A loop tyrosine sits amid the strands and helices of this site on a Flavobacterium HicB family antitoxin, part of a type II toxin-antitoxin system. The binder is an antibody Fv, numbered sequentially along each chain.

Target: MKIIKIIVEETKDGFTAYADNIEGIYAGGDTLQEVKQSVLNAIRLLKENNTPENVPDVLKGDYQITYS

Starting design: VH: EVQLVESGGGLVQPGGSLRLSCAASGFTISSYRMHWVRQAPGKGLEWVAYIRPRRGKTYYADSVKGRFTISADTSKNTAYLQMNSLRAEDTAVYYCARRITFYSAGWTAADYWGQGTLVTVSS VL: DIQMTQSPSSLSASVGDRVTITCRASQSIHSALAWYQQKPGKAPKLLIYSASNLQSGVPSRFSGSRSGTDFTLTISSLQPEDFATYYCQQARDLVQLTFGQGTKVEIK

The two are predicted to dock like this:
Amino acid sequence: MKIIKIIVEETKDGFTAYADNIEGIYAGGDTLQEVKQSVLNAIRLLKENNTPENVPDVLKGDYQITYS
Amino acid sequence: EVQLVESGGGLVQPGGSLRLSCAASGFTISSYRMHWVRQAPGKGLEWVAYIRPRRGKTYYADSVKGRFTISADTSKNTAYLQMNSLRAEDTAVYYCARRITFYSAGWTAADYWGQGTLVTVSS
Amino acid sequence: DIQMTQSPSSLSASVGDRVTITCRASQSIHSALAWYQQKPGKAPKLLIYSASNLQSGVPSRFSGSRSGTDFTLTISSLQPEDFATYYCQQARDLVQLTFGQGTKVEIK
Repeated sequence: MKIIKIIVEETKDGFTAYADNIEGIYAGGDTLQEVKQSVLNAIRLLKENNTPENVPDVLKGDYQITYS
Repeated sequence: EVQLVESGGGLVQPGGSLRLSCAASGFTISSYRMHWVRQAPGKGLEWVAYIRPRRGKTYYADSVKGRFTISADTSKNTAYLQMNSLRAEDTAVYYCARRITFYSAGWTAADYWGQGTLVTVSS
Repeated sequence: DIQMTQSPSSLSASVGDRVTITCRASQSIHSALAWYQQKPGKAPKLLIYSASNLQSGVPSRFSGSRSGTDFTLTISSLQPEDFATYYCQQARDLVQLTFGQGTKVEIK
């Protein structure tokens, strides 16, 4: 089981979120719930827009997402 | 189909005023973050202003603070840029741009831009 | 404020060449970077969002990558229609957009 750690930051107009161990994930929202949905959408698009070879290893197989 | 159409550009003397419009179709501007970005002749892109119509939030580049006002009329699905105390350095093509929503992975970017309207500030 | 330093300011290349353009952020922006293409007389067109994600409808010869605060746009095999100016743009704080100064790509 791999862990994807999402860091959430408050900004001047909403929240942003990024992953330390995954390039290309940068999400946002007005609430934590919106941020979580944006993270899931970002992961889906990253997988759809890349060949399996180019998908980060952490996203291959089972993983759990944590928010801090 | 998403479209943004700027209008209101023209020739104005220094110290004058102009109001730019950005008419949106194919989406509701109240659901998005909107920007004005300008490009002086032969120069790069410069962010000017931001509006979030739903929350009434606005922000400006330091170069235009106190002189420019961004606004929106959601009933007309149109954003505006009121430009006062115009200077020669404000001469540029002015684009309006839509920021991708938070539900998209690309929210850090502007995915649709208008074709721009030229503002010339000259004696 | 975050500054974006783009290099080179211009380059010339032949059809089929691999072209690399870089942007450096003055501080960490994580993956909050986009790349745009602008042809003369036209509005910018989004190519890459969140550092490495290809926008829908953009040819696969375009790619983006990040190493720390250094970001790279690569065109794997330059085509005649790729003659344009390219801009990077950061958006870490959700409000301000900061652009690099641009890279003009000329076809030999």

All structures and outcomes here come from modelling, without experimental testing. Residues marked heavy or light are the antibody's; the others are the target's. Each mutant is compared with the parent sequence, the best design so far.

## Mutant 1

Problem: What does light S31Y/R92L do?

Solution: The predicted effect is negative. In CDR-L1, light Y31 trades a hydrogen bond to the G24 backbone for packing against E23. In CDR-L3, light L92 touches Y26 but loses arginine's salt bridge to E9. Packing seems a poor substitute for these polar contacts.

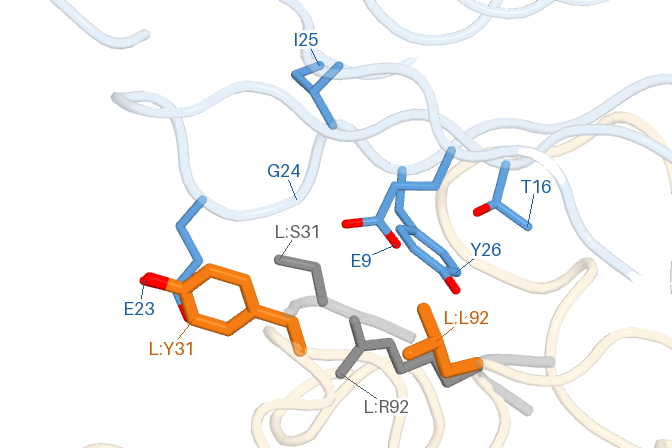
Light S31Y/R92L near E9, E23, G24 and Y26, with old side chains gray, new ones orange and target residues blue. Throughout, dashed lines are the polar contacts of just the one model drawn; some don't hold up in repeat predictions, and the text doesn't count them.

## Mutant 2

Problem: How does heavy R33G/R54Y fare?

Solution: Predicted affinity falls. Both arginines pair with D30 in the parent sequence, and heavy R33 also holds D13. Neither replacement makes steady contact and the pose shifts, suggesting that these acidic loops need positive partners.

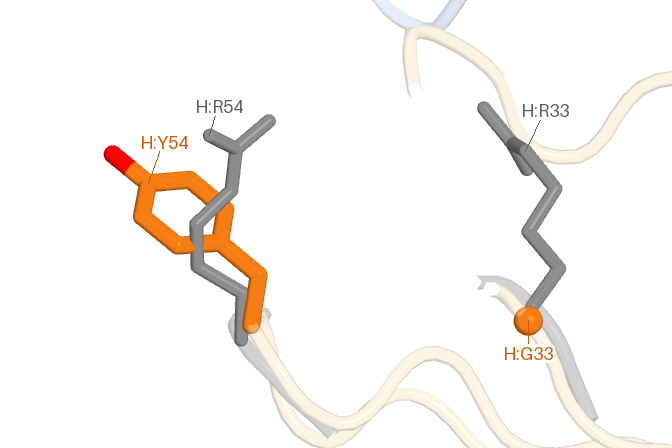
Heavy R33G/R54Y, with the old binder overlaid on the new pose and no target residue close enough to draw.

## Mutant 3

Problem: What follows from heavy Y103T with light H30M?

Solution: The pair is predicted to be tolerated, without gain. Heavy T103 in CDR-H3 loses packing against Q37 but keeps the backbone hydrogen bond to N41. Light M30 covers Y18 and Y26 as histidine does.

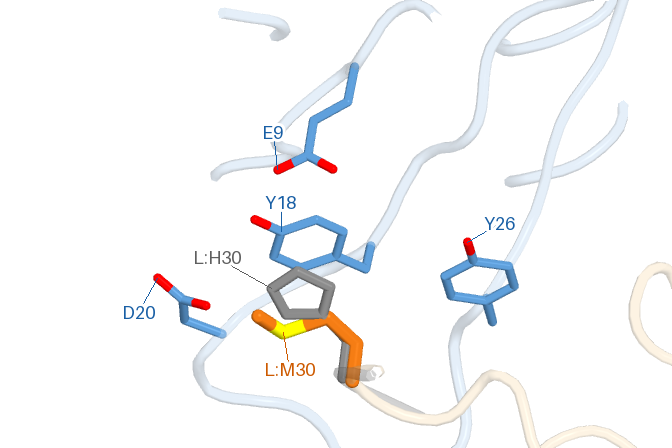
Light H30M beside Y18 and Y26.

## Mutant 4

Problem: What happens with heavy Y103F/A109G?

Solution: It is expected to help, and becomes the parent sequence. Heavy F103 gives up the Q37 packing and N41 hydrogen bond, while heavy 109 has no steady contact either way. Heavy Y50 gains packing against D13, but the contacts do not clearly explain the improvement.

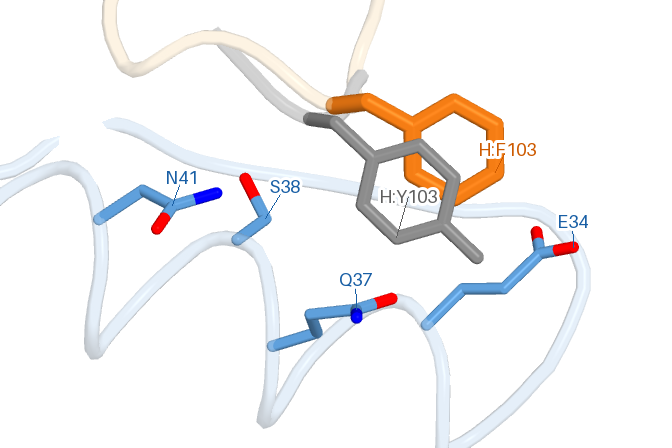
Heavy Y103F near Q37, S38 and N41.

## Mutant 5

Problem: How does light H30K/A32G compare?

Solution: Predicted affinity falls sharply. Light K30 keeps Y18 but leaves Y26, and light G32 has no side chain to rest against that ring. Uncovering Y26 on this side is a plausible cause.

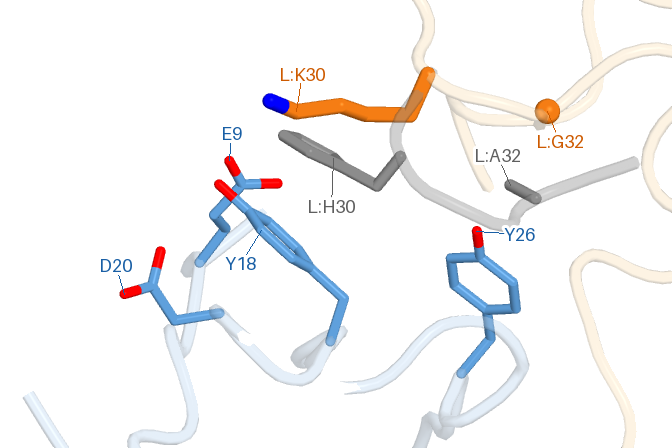
Light H30K/A32G near Y18 and Y26.

## Mutant 6

Problem: What comes of heavy F103L with light Y49H?

Solution: Predicted affinity is about unchanged, so the parent sequence stays. Heavy L103 regains the Q37 and N41 contacts, while the framework mutation at light 49 removes only glancing contact with L45 and N49. Heavy 103 appears to accept varied side chains.

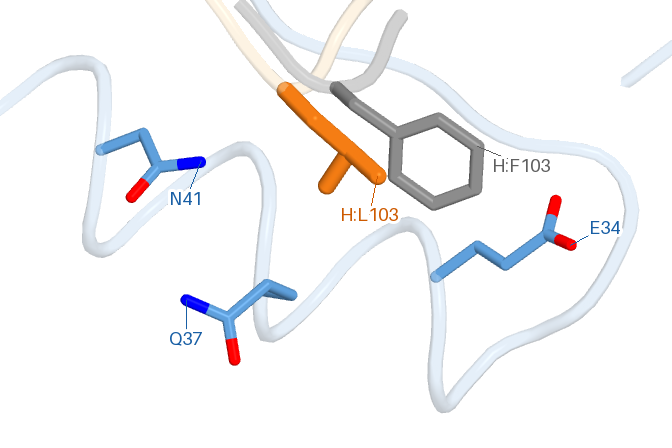
Heavy F103L near E34, Q37 and N41.

## Mutant 7

Problem: What is the effect of heavy K57R/A110V?

Solution: This mutant is predicted to be advantageous and is carried forward. In CDR-H2, heavy R57 adds a salt bridge to lysine's packing against D13. Heavy R55 and R54 gain bridges to D13 and E34 respectively, though some others are lost. Arginine's broad charged tip may suit this patch, but heavy V110, without steady contact, could contribute indirectly.

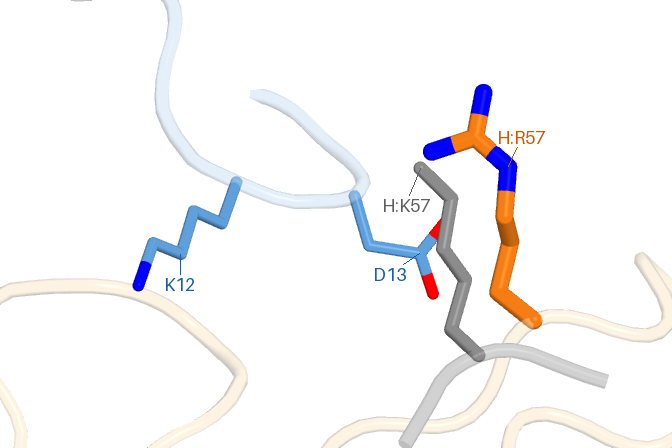
Heavy K57R beside K12 and D13.

## Mutant 8

Problem: How does heavy S104N with light S52L perform?

Solution: The predicted effect is positive, and both mutations join the parent sequence. In CDR-L2, light S52 only grazes G24, whereas leucine lies against E23 and G24. Heavy 104 stays peripheral, so the added packing is the likelier explanation.

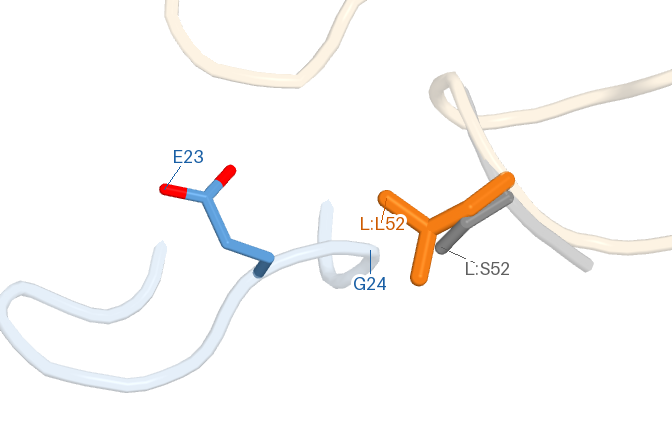
Light S52L beside E23 and G24.

## Mutant 9

Problem: What about heavy G106V with light A32E?

Solution: The pair is expected to hurt badly. Heavy V106 touches G28 but loses glycine's backbone hydrogen bond to S38. Light E32 still meets Y26, while light H30 loses it. Either larger side chain may crowd the interface.

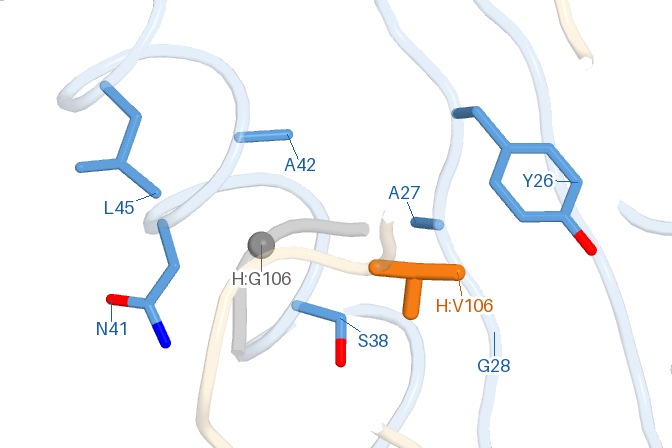
Heavy G106V near Y26, G28 and S38.

## Mutant 10

Problem: Where does heavy Y59H with light L52Y lead?

Solution: Predicted affinity drops. Heavy H59 still rests against K12, and light Y52 keeps leucine's contacts while adding a hydrogen bond to E23. Light S31 loses packing against G24, but the cause remains unclear.

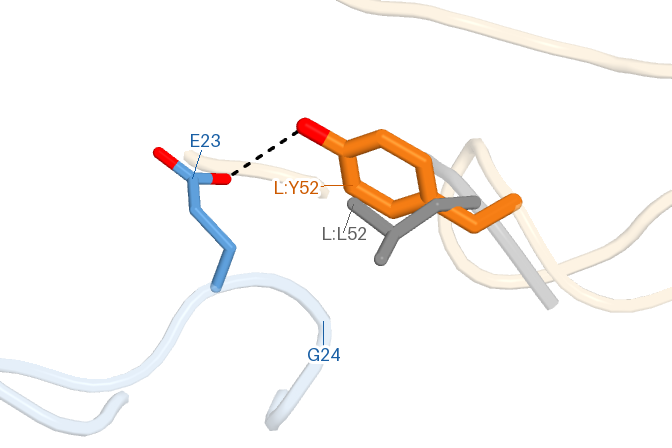
Light L52Y beside E23 and G24.

## Mutant 11

Problem: What does heavy Y59K/G106L change?

Solution: It is predicted to be damaging. Heavy K59 replaces packing against K12 with a nearby like charge, probably repulsive. Heavy L106 loses the S38 bond, and heavy R33 and Y50 lose their hydrogen bonds to D13.

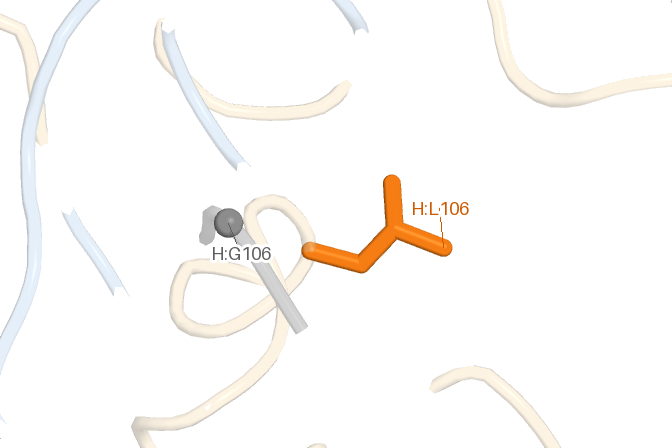
Heavy G106L, with the old binder overlaid on the new pose and no target residue close enough to draw.

## Mutant 12

Problem: How does light I29R/L94F turn out?

Solution: The predicted effect is strongly negative. Light R29 reaches E9 and Y18, and light F94 extends leucine's G14 and T16 packing to F15 and G28. However, heavy R54 loses E34 and heavy R55 loses its D13 bridge. The added bulk may unsettle the wider fit.

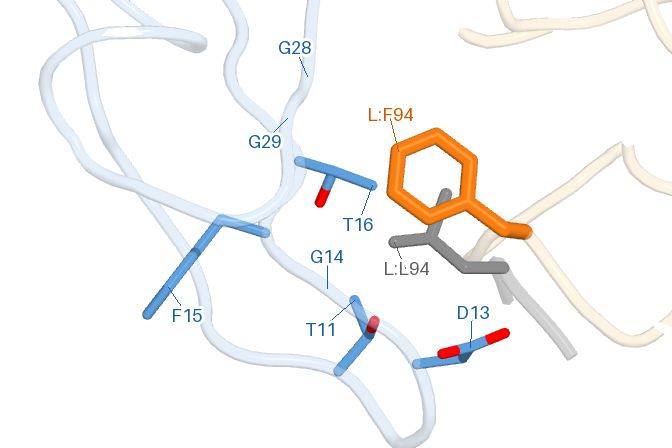
Light L94F near G14, F15, T16 and G28.

## Mutant 13

Problem: What results from heavy Y59R/G106E?

Solution: It is expected to hurt. Heavy R59 leaves K12 to pair with D13, which loses its hydrogen bonds from heavy R33 and Y50. Heavy E106 gives up the S38 bond and only brushes L45. The new bridge apparently cannot repay these losses.

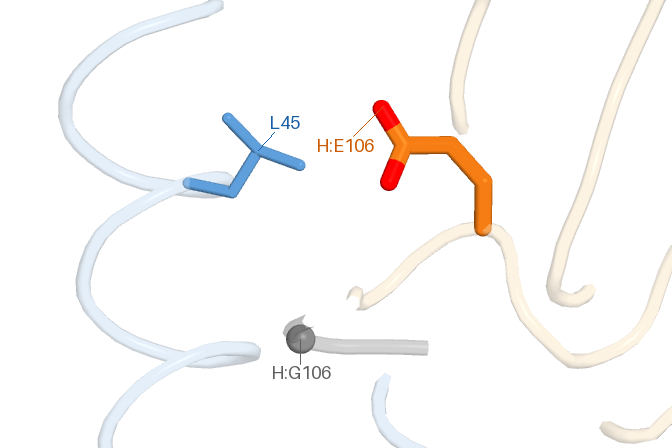
Heavy G106E near L45, with the old binder overlaid on the new pose.

## Mutant 14

Problem: How does heavy G106Q with light A32Y do?

Solution: Predicted affinity falls steeply. Heavy Q106 exchanges the S38 bond for contact with Y26. Light Y32 spreads over T16, Y18 and Y26 and bonds to the A17 backbone, but light H30 loses Y26. Crowding around that ring may outweigh the new contacts.

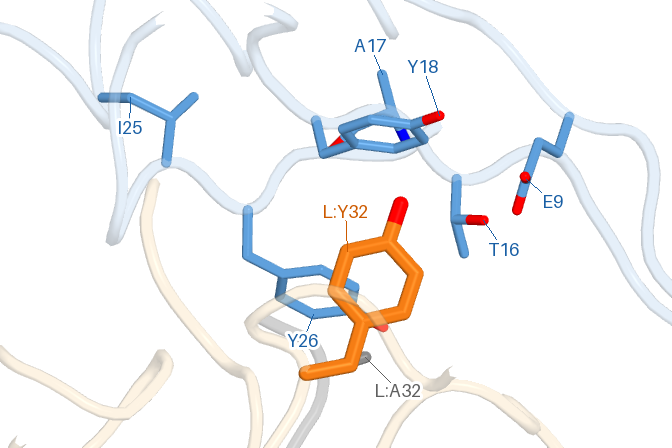
Light A32Y near T16, A17, Y18 and Y26.

## Mutant 15

Problem: What is the outcome of light A32I/Y49S?

Solution: It is predicted to be very damaging. Light I32 still touches Y26, and light S49 loses only a faint contact with N49. The heavy R55 bridge to D13 and light S31 packing against G24 disappear. Alanine may fit best at light 32, although every replacement comes with a second mutation.

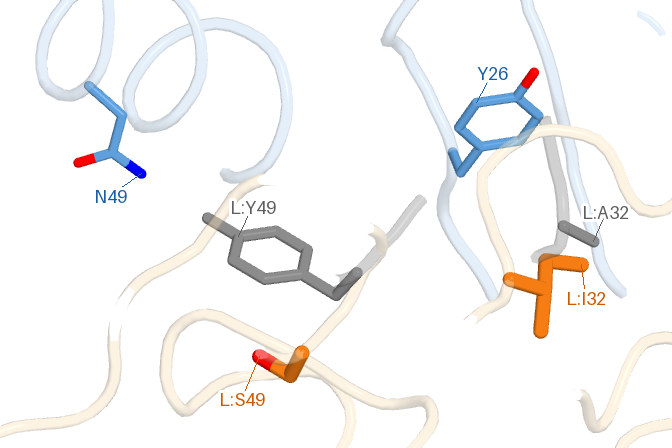
Light A32I/Y49S near Y26 and N49.

## What the target wants

Mutant 8 is the best overall, carrying heavy K57R/Y103F/S104N/A109G/A110V and light S52L. Its modelled interface is confident, and its predicted affinity is far above the start's.

Final design: VH: EVQLVESGGGLVQPGGSLRLSCAASGFTISSYRMHWVRQAPGKGLEWVAYIRPRRGRTYYADSVKGRFTISADTSKNTAYLQMNSLRAEDTAVYYCARRITFFNAGWTGVDYWGQGTLVTVSS VL: DIQMTQSPSSLSASVGDRVTITCRASQSIHSALAWYQQKPGKAPKLLIYSALNLQSGVPSRFSGSRSGTDFTLTISSLQPEDFATYYCQQARDLVQLTFGQGTKVEIK

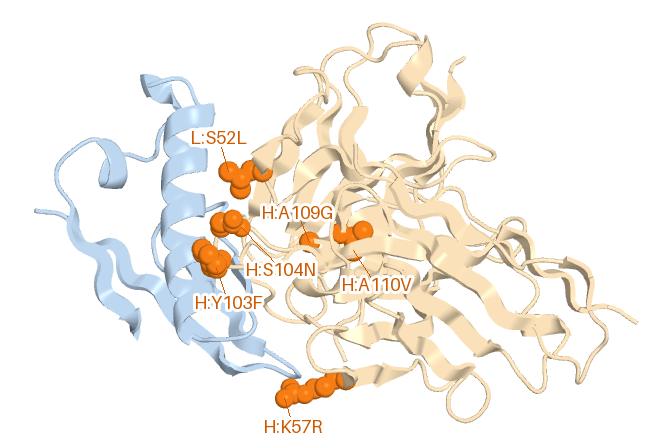
The final complex, with the target pale blue, the binder pale orange and mutated side chains as orange spheres.

The predictions favor arginines at heavy 33, 52, 54, 55 and 57 facing D13, D30 and E34, with tyrosines at heavy 50 and 59 against D13 and K12. Around Y26, they favor alanine at light 32, histidine or methionine at light 30, and light R92, which also pairs with E9. Serine at light 31 and leucine at light 52 suit the E23–G24 loop, while glycine at heavy 106 keeps a backbone bond to the helix at S38.

Because all mutations come in pairs, individual preferences remain inferences. The predictions argue against removing the heavy arginines, placing positive charge at heavy 59, replacing light A32, or adding bulk at heavy 106 or light 94, even where that creates new contacts.